# A nanobody against a helix-hairpin-helix protein

The surface we are looking at is mostly loop: an exposed stretch carrying a phenylalanine and a proline, bordered by short pieces of helix. It belongs to a helix-hairpin-helix DNA-binding motif class 1 domain-containing protein from candidate phyla bacteria.

Here is the target: MLALSGAILLGSGVSLGIGFSQLQVPHPEFQAQGLSQPSQQPDSSVEQAAEFPININTASTLALEALPGIGPSKAAAIAAYREDQGEFKSISEIQNVPGIGPKIYAQIKDLITVK

And here is the starting nanobody: QVQLQESGGGLVQSGGSLRLSCAASRNLSRLKANGWYRQAPGNQRELVASIISSGKTNYVDSVKGRFTISRDIAENTVYLQMNSLNPEDTAVYYCKGYRSRDDDHYDYWGKGTQVTVSS

Modelled complex:
């Protein structure tokens, strides 16, 4: 068994004759603590599955990855382009993004929109 | 214009399975993408799964591993296989088709089929 240190520990309050009634409510924020797994909630990232057509001006990088030929690197490039150069005014402008040329554009043009 | 009609809904116990079918009135290959959506009472309709003409599929996190979308071009039918159902899956399920033509976008919706999962 058992570790018993009278100090505290172990996650569980196994009672081995112990009388400390403690906080069994493990508050996730006991700060400083490891923070080791910050599985945060990205929030409205409601869906990673994309609704087609995908709006290239508003879609998250995860949604953009649903497009054929678009992996994480190209999705990040699309997002960077629209932040740097402003919203796409037509779907064909996506070809100005590095890595997206005519071959990839032909695969995605029917699956994207700017409105 | 494409007409879509769902079937296969019904009442099932928790842990059970159902397969939904969505028959298309015209050649399914005209659609660039298909999807299944669901709407529980009092909620907004939400995407469940989608598939594009290349066969690539996408799912929302709450159904990954339990639901599978597929298309059968020869039968002109889109399917949603639903396994390990739980009461939170209770909703009306709608089939959607998406077509793009000359920069115009067309959505086609079925009438919906009720799925009820009892505990």
């Amino acid at each position: 068994m058992l570790a018993l240190s009278g100090a505290i520990l172990l996650g569980s309050g196994v009672s081995l004759g112990i009388g400390f009634s403690q906080l069994q409510v493990p508050h996730p924020e006991f700060q400083a603590q490891g923070l080791s797994q910050p599985s945060q909630q990205p929030d409205s990232s409601v869906e990673q599955a994309a609704e087609f057509p995908i709006n290239i001006n508003t879609a998250s990088t995860l949604a953009l990855e649903a497009l054929p030929g678009i992996g994480p690197s190209k999705a990040a490039a699309i997002a960077a382009y629209r932040e740097d150069q402003g919203e796409f005014k037509s779907i064909s402008e996506i070809q100005n993004v590095p890595g997206i040329g005519p071959k990839i554009y032909a695969q995605i043009k029917d699956l994207i929109t700017v409105k | 214009q494409v007409q879509l009609q769902e079937s296969g809904g019904g009442l099932v116990q928790s842990g059970g399975s159902l397969r939904l079918s969505c028959a298309a009135s015209r050649n399914l290959s005209r659609l660039k993408a298909n999807g299944w959506y669901r709407q529980a009472p009092g909620n907004q309709r939400e995407l469940v799964a989608s598939i594009i003409s290349s066969g690539k599929t996408n799912y929302v996190d709450s159904v990954k591993g339990r639901f599978t979308i597929s298309r059968d071009i020869a039968e002109n039918t889109v399917y949603l296989q639903m396994n390990s159902l739980n009461p939170e899956d209770t909703a009306v399920y709608y089939c959607k088709g998406y077509r793009s033509r000359d920069d115009d976008h067309y959505d086609y919706w079925g009438k919906g089929t009720q799925v009820t999962v009892s505990s």

Nothing here is measured in a lab; every structure and every outcome is a computed prediction. Numbering is sequential along each chain, with no antibody scheme.

At the outset, the nanobody covers the target's Ala49 to Pro53, with Glu65 to Pro68 on one flank and Asp110 to Thr113 on the other. We compare each candidate with the incumbent, the best design so far.

## I52Y and K56D

With I52Y and K56D in CDR2, predicted binding is far weaker. The binder's Ile52 fits against the target's Phe52, Pro68 and Leu111, while its Lys56 hydrogen-bonds to the backbone of target Glu65. The candidate has no reliable placement. Tyrosine may crowd the hydrophobic patch, or aspartate may repel Glu65.

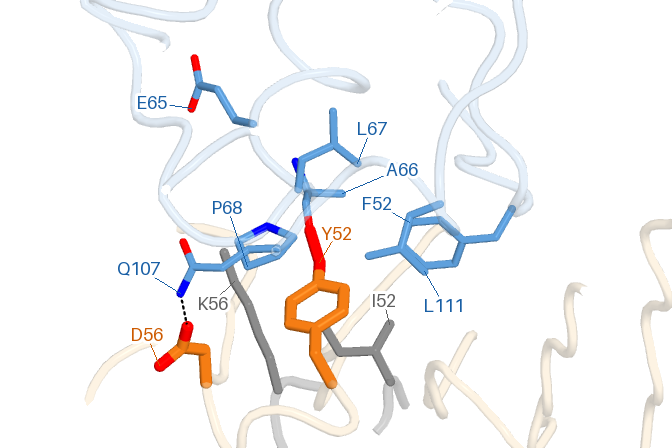
I52Y and K56D near target Phe52, Glu65, Pro68 and Leu111, with old side chains gray, new ones orange and target residues blue. Here and below, any dashes link polar atoms that lie close in one sampled model; the text goes by what most predictions agree on, which may be fewer bonds.

## A33M and H105Y

A33M with H105Y makes a much poorer predicted binder. In the incumbent, Ala33 of CDR1 rests on target Phe52, and His105 of CDR3 on target Pro53 and Thr113. Both replacements add bulk, which may explain why no convincing complex emerges.

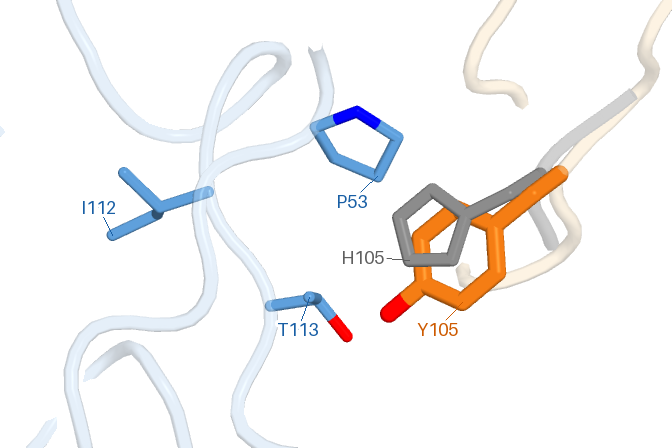
H105Y laid onto the incumbent's pose, beside target Pro53, Ile112 and Thr113.

## D102G

D102G leaves predicted affinity about level. Neither aspartate nor glycine at this CDR3 position keeps steady contact with the target. The binder's His105 loses touch with target Thr113, at little apparent cost, and we keep the incumbent.

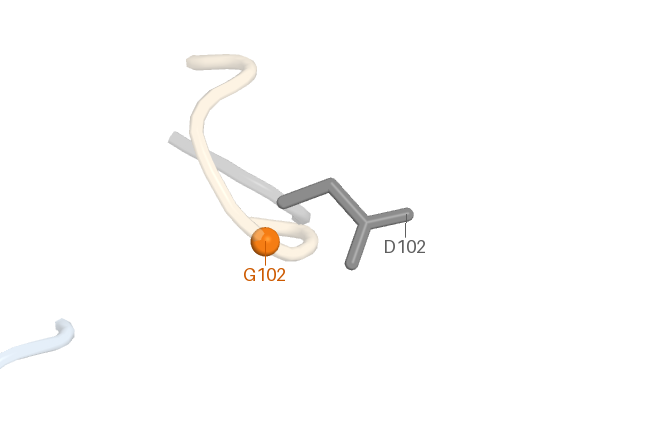
D102G, with no target residue close enough to draw.

## S100Y

The modelled interface deteriorates sharply with S100Y. The binder's small Ser100, in CDR3, lies against target Asp110. With tyrosine there, the binding mode becomes uncertain, perhaps because the ring has no room.

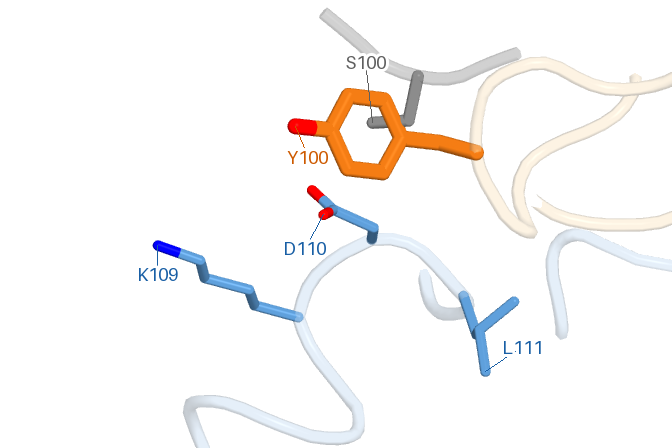
S100Y laid onto the incumbent's pose, near target Lys109, Asp110 and Leu111.

## Y59L and Y98T

Together, Y59L and Y98T are predicted to diminish binding greatly. Tyr59 of CDR2 only grazes target Ala49, but Tyr98 of CDR3 covers target Phe52 and Pro53 and hydrogen-bonds to the Asp110 backbone. Threonine may be too short and polar to provide that cover, though we have no trustworthy structure to check.

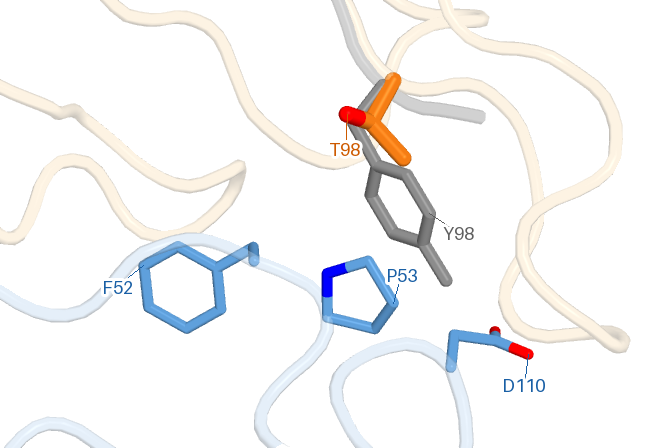
Y98T laid onto the incumbent's pose, with target Phe52, Pro53 and Asp110.

## S100N and H105Q

For S100N with H105Q, predicted affinity is much lower. The binder's serine against target Asp110 grows into an amide, and its histidine gives up the ring that lies on target Pro53. Either could account for the candidate's failure to settle in place.

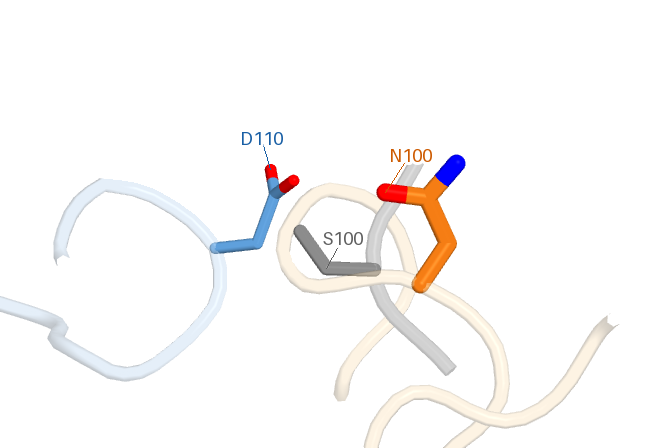
S100N laid onto the incumbent's pose, next to target Asp110.

## K32Q and H105L

K32Q and H105L yield a far poorer predicted binder. Glutamine cannot keep the salt bridge from CDR1's Lys32 to target Asp110, and leucine again removes the ring on target Pro53. With no dependable complex, we cannot divide the blame.

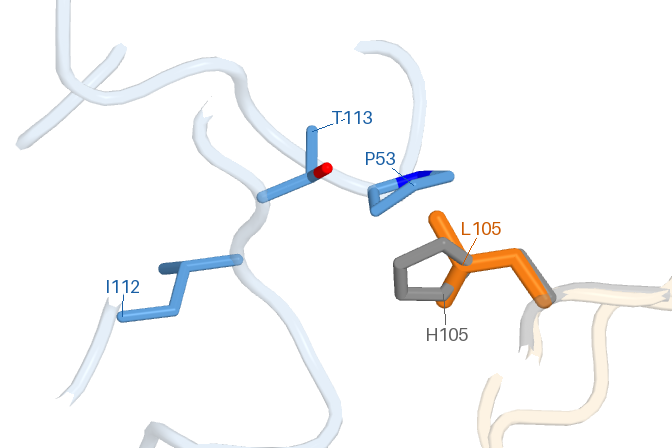
H105L laid onto the incumbent's pose, facing target Pro53, Ile112 and Thr113.

## K56F and S100K

Predicted binding is weaker with K56F and S100K. Phenylalanine lacks the amine that the binder's Lys56 can offer the backbone of target Glu65. A lysine at binder position 100 might seem to suit the acidic target Asp110, yet the placement is unreliable, and every replacement we have seen there is larger than serine.

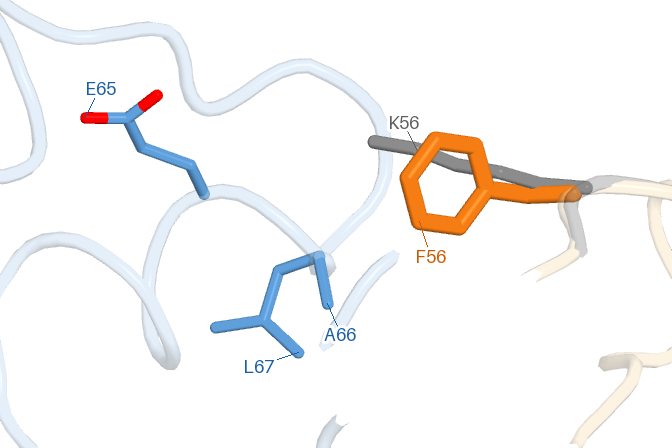
K56F laid onto the incumbent's pose, by target Glu65, Ala66 and Leu67.

## I52W

On its own, I52W is predicted to diminish binding severely. Tryptophan is hydrophobic too, but no credible complex forms. Given the earlier tyrosine, I infer that the space among target Phe52, Pro68 and Leu111 suits a compact aliphatic side chain better than an aromatic ring.

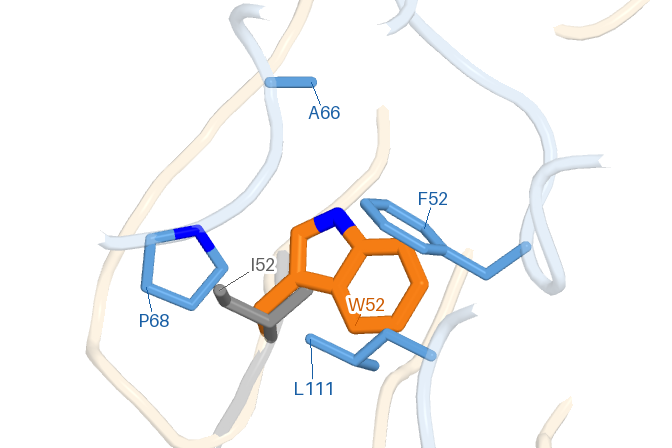
I52W laid onto the incumbent's pose, among target Phe52, Ala66, Pro68 and Leu111.

## S50I and D103L

With S50I and D103L, the modelled interface deteriorates badly. Ser50 of CDR2 hydrogen-bonds to the backbone of target Ala50 and touches target Phe52, while Asp103 of CDR3 merely brushes target Ile91. Losing the serine's hydroxyl is a plausible cause, but the candidate's position is too uncertain to confirm it.

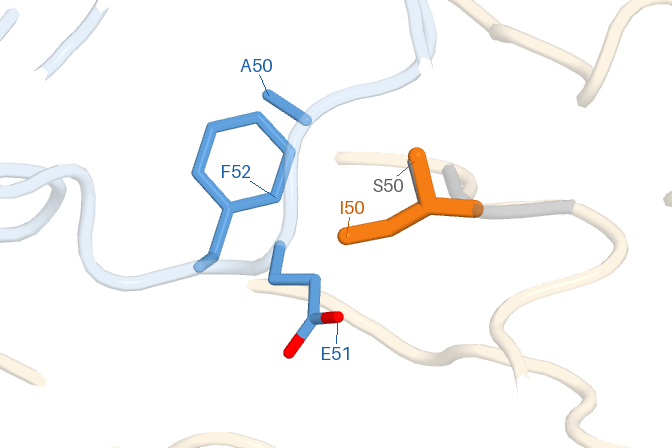
S50I laid onto the incumbent's pose, alongside target Ala50, Glu51 and Phe52.

## K32V and N58S

K32V with N58S gives a better predicted binder. The binder's Val32 trades the salt bridge to target Asp110 for a hydrophobic contact with Leu111. In CDR2, Asn58 leaned on target Ala49; the shorter Ser58 hydrogen-bonds to the Ala50 backbone, and the binder's Val60 now meets Ala49.

These gains apparently outweigh the loss of the binder's Tyr98 bond to target Asp110 and its His105 contact with Thr113. Both replacements go into the new incumbent.

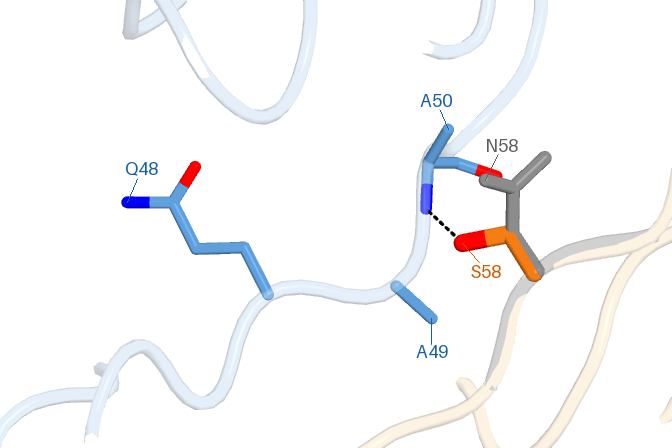
N58S, with the old binder laid onto the new pose, near target Gln48, Ala49 and Ala50.

## K56R and S58N

Predicted affinity is far lower after K56R and S58N. The incumbent's Lys56 bonds to the backbones of target Glu65 and Leu67, and its Ser58 to that of Ala50. Arginine keeps the charge but changes the shape, while asparagine undoes a recent replacement. Either may disturb those bonds, and no clear binding mode remains.

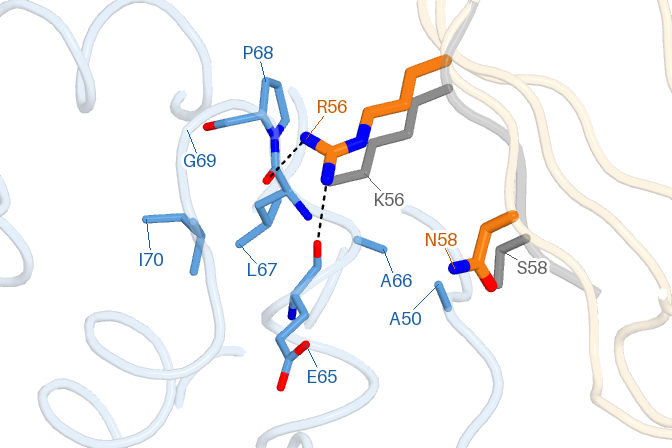
K56R and S58N near target Ala50, Glu65, Ala66 and Leu67.

## D102G

On this incumbent, D102G leaves predicted binding essentially unchanged. The nanobody shifts on the target, but its position 102 has no lasting contact before or after. The aspartate stays.

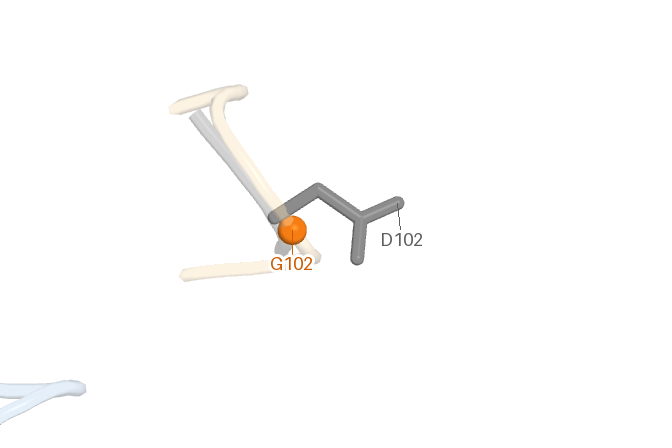
D102G, with the old binder laid onto the new pose and no target residue near enough to show.

## Y59H and Y98L

Y59H and Y98L are predicted to boost binding greatly. The binder's His59 skims target Gln48 and Ala49, as tyrosine did, and its Leu98 still covers target Phe52 and Pro53.

Notice what happens nearby: the binder's Ser100 gains a hydrogen bond to target Asp110, His105 to that residue's backbone, and Lys56 to the backbone of target Ala66. Leucine may let CDR3 sit closer while retaining more hydrophobic cover than threonine would. Neither replacement is tested alone, and we carry both forward.

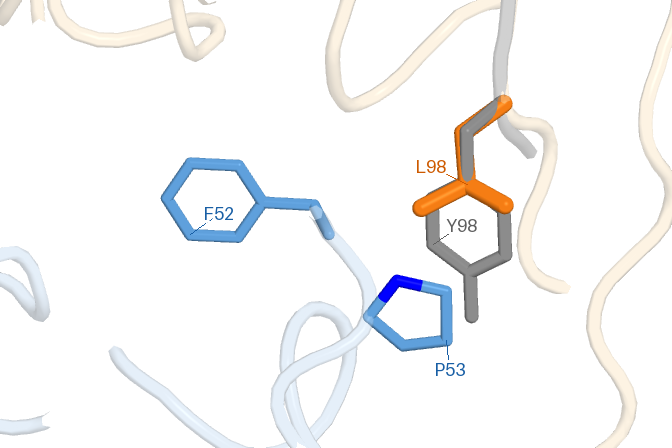
Y98L, with the old binder laid onto the new pose, against target Phe52 and Pro53.

## L98F and D103E

The modelled interface deteriorates markedly with L98F and D103E. The binder's Phe98 keeps target Pro53 but loses Phe52, and the three hydrogen bonds we just gained disappear. Its longer Glu103 makes fuller contact with target Ile91, and His105 regains Thr113, without making up the difference. This fits the idea that a ring at position 98 seats CDR3 less well, although glutamate may contribute.

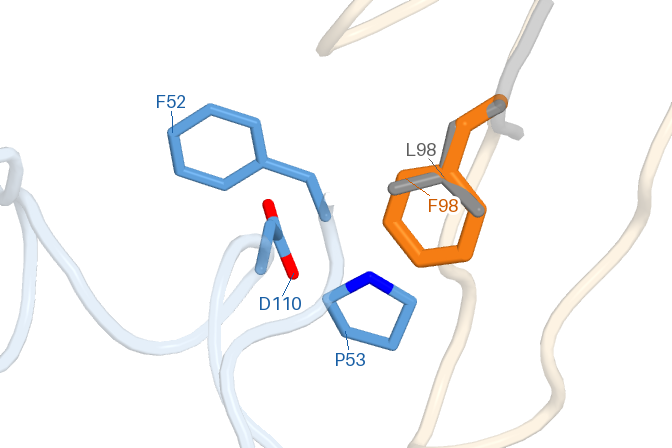
L98F with target Phe52, Pro53 and Asp110.

## H59M and K96D

H59M plus K96D is a much poorer predicted binder, with no well-defined placement. The binder's His59 is peripheral, but Lys96 of CDR3 hydrogen-bonds to the backbone of target Phe52. Aspartate is short, cannot donate that bond and brings negative charge near target Glu51, making it the likelier cause.

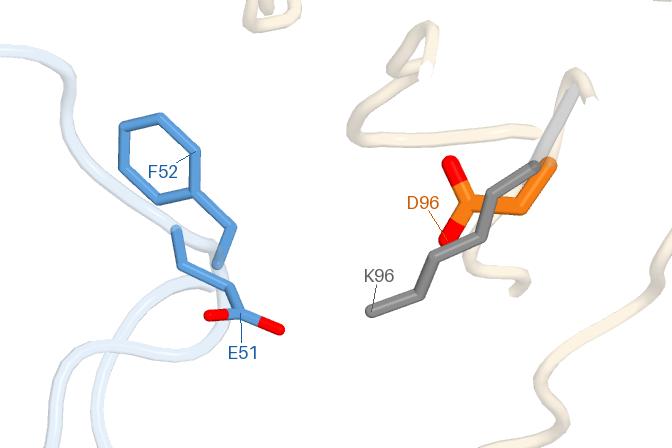
K96D laid onto the incumbent's pose, near target Glu51 and Phe52.

## D102G

With D102G here, predicted binding is stronger. Where the aspartate had no steady partner, glycine lightly touches target Ile91, Lys109 and Asp110. The binder's Asp103 now rests on Ile91 and hydrogen-bonds to target Thr113, and its Ser100 bonds to the Asp110 backbone. These take over from the three bonds gained with Y59H and Y98L.

Glycine's flexibility may help only once CDR3 is suitably seated, which would explain its earlier neutrality. We keep it.

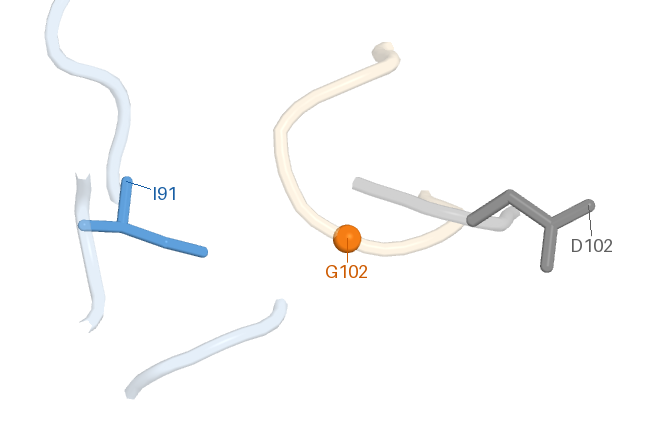
D102G beside target Ile91.

## What this target wants

The best design carries K32V, N58S, Y59H, Y98L and D102G. It is a far better predicted binder than the start, with a confidently modelled interface.

Its sequence is: QVQLQESGGGLVQSGGSLRLSCAASRNLSRLVANGWYRQAPGNQRELVASIISSGKTSHVDSVKGRFTISRDIAENTVYLQMNSLNPEDTAVYYCKGLRSRGDDHYDYWGKGTQVTVSS

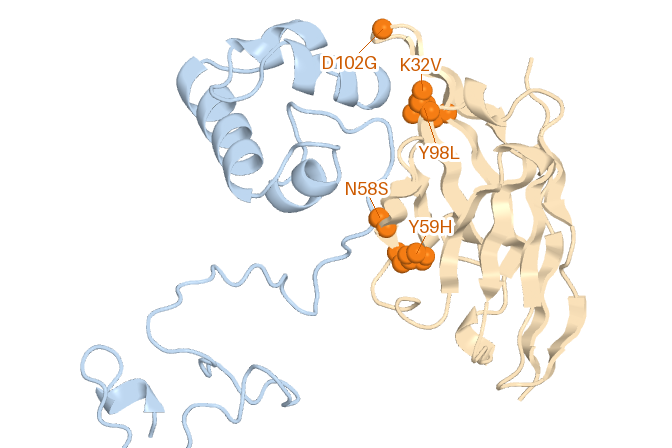
The whole final complex, with the target pale blue, the binder pale orange and side chains that differ from the start as orange spheres.

The predictions favor compact hydrophobic side chains around the target's Phe52, Pro53 and Leu111: the binder's Val32, Ala33, Ile52 and Leu98. In the framework, Tyr37, Leu47 and Val60 cover target Ala49 and Glu51.

Around that core, they favor hydrogen bonds to the target's backbone: from the binder's Ser50 and Ser58 to Ala50, Lys56 to Glu65, Lys96 to Phe52, Ser100 to Asp110 and His105 to Ile112. In this setting, a flexible Gly102 accompanies Asp103 reaching target Thr113 and Val114.

They argue against large aromatics at binder positions 52 and 100 and, less certainly because the replacements come in pairs, against a ring at 98, acids at 56 or 96, and replacing His105. The starting salt bridge to target Asp110 appears dispensable.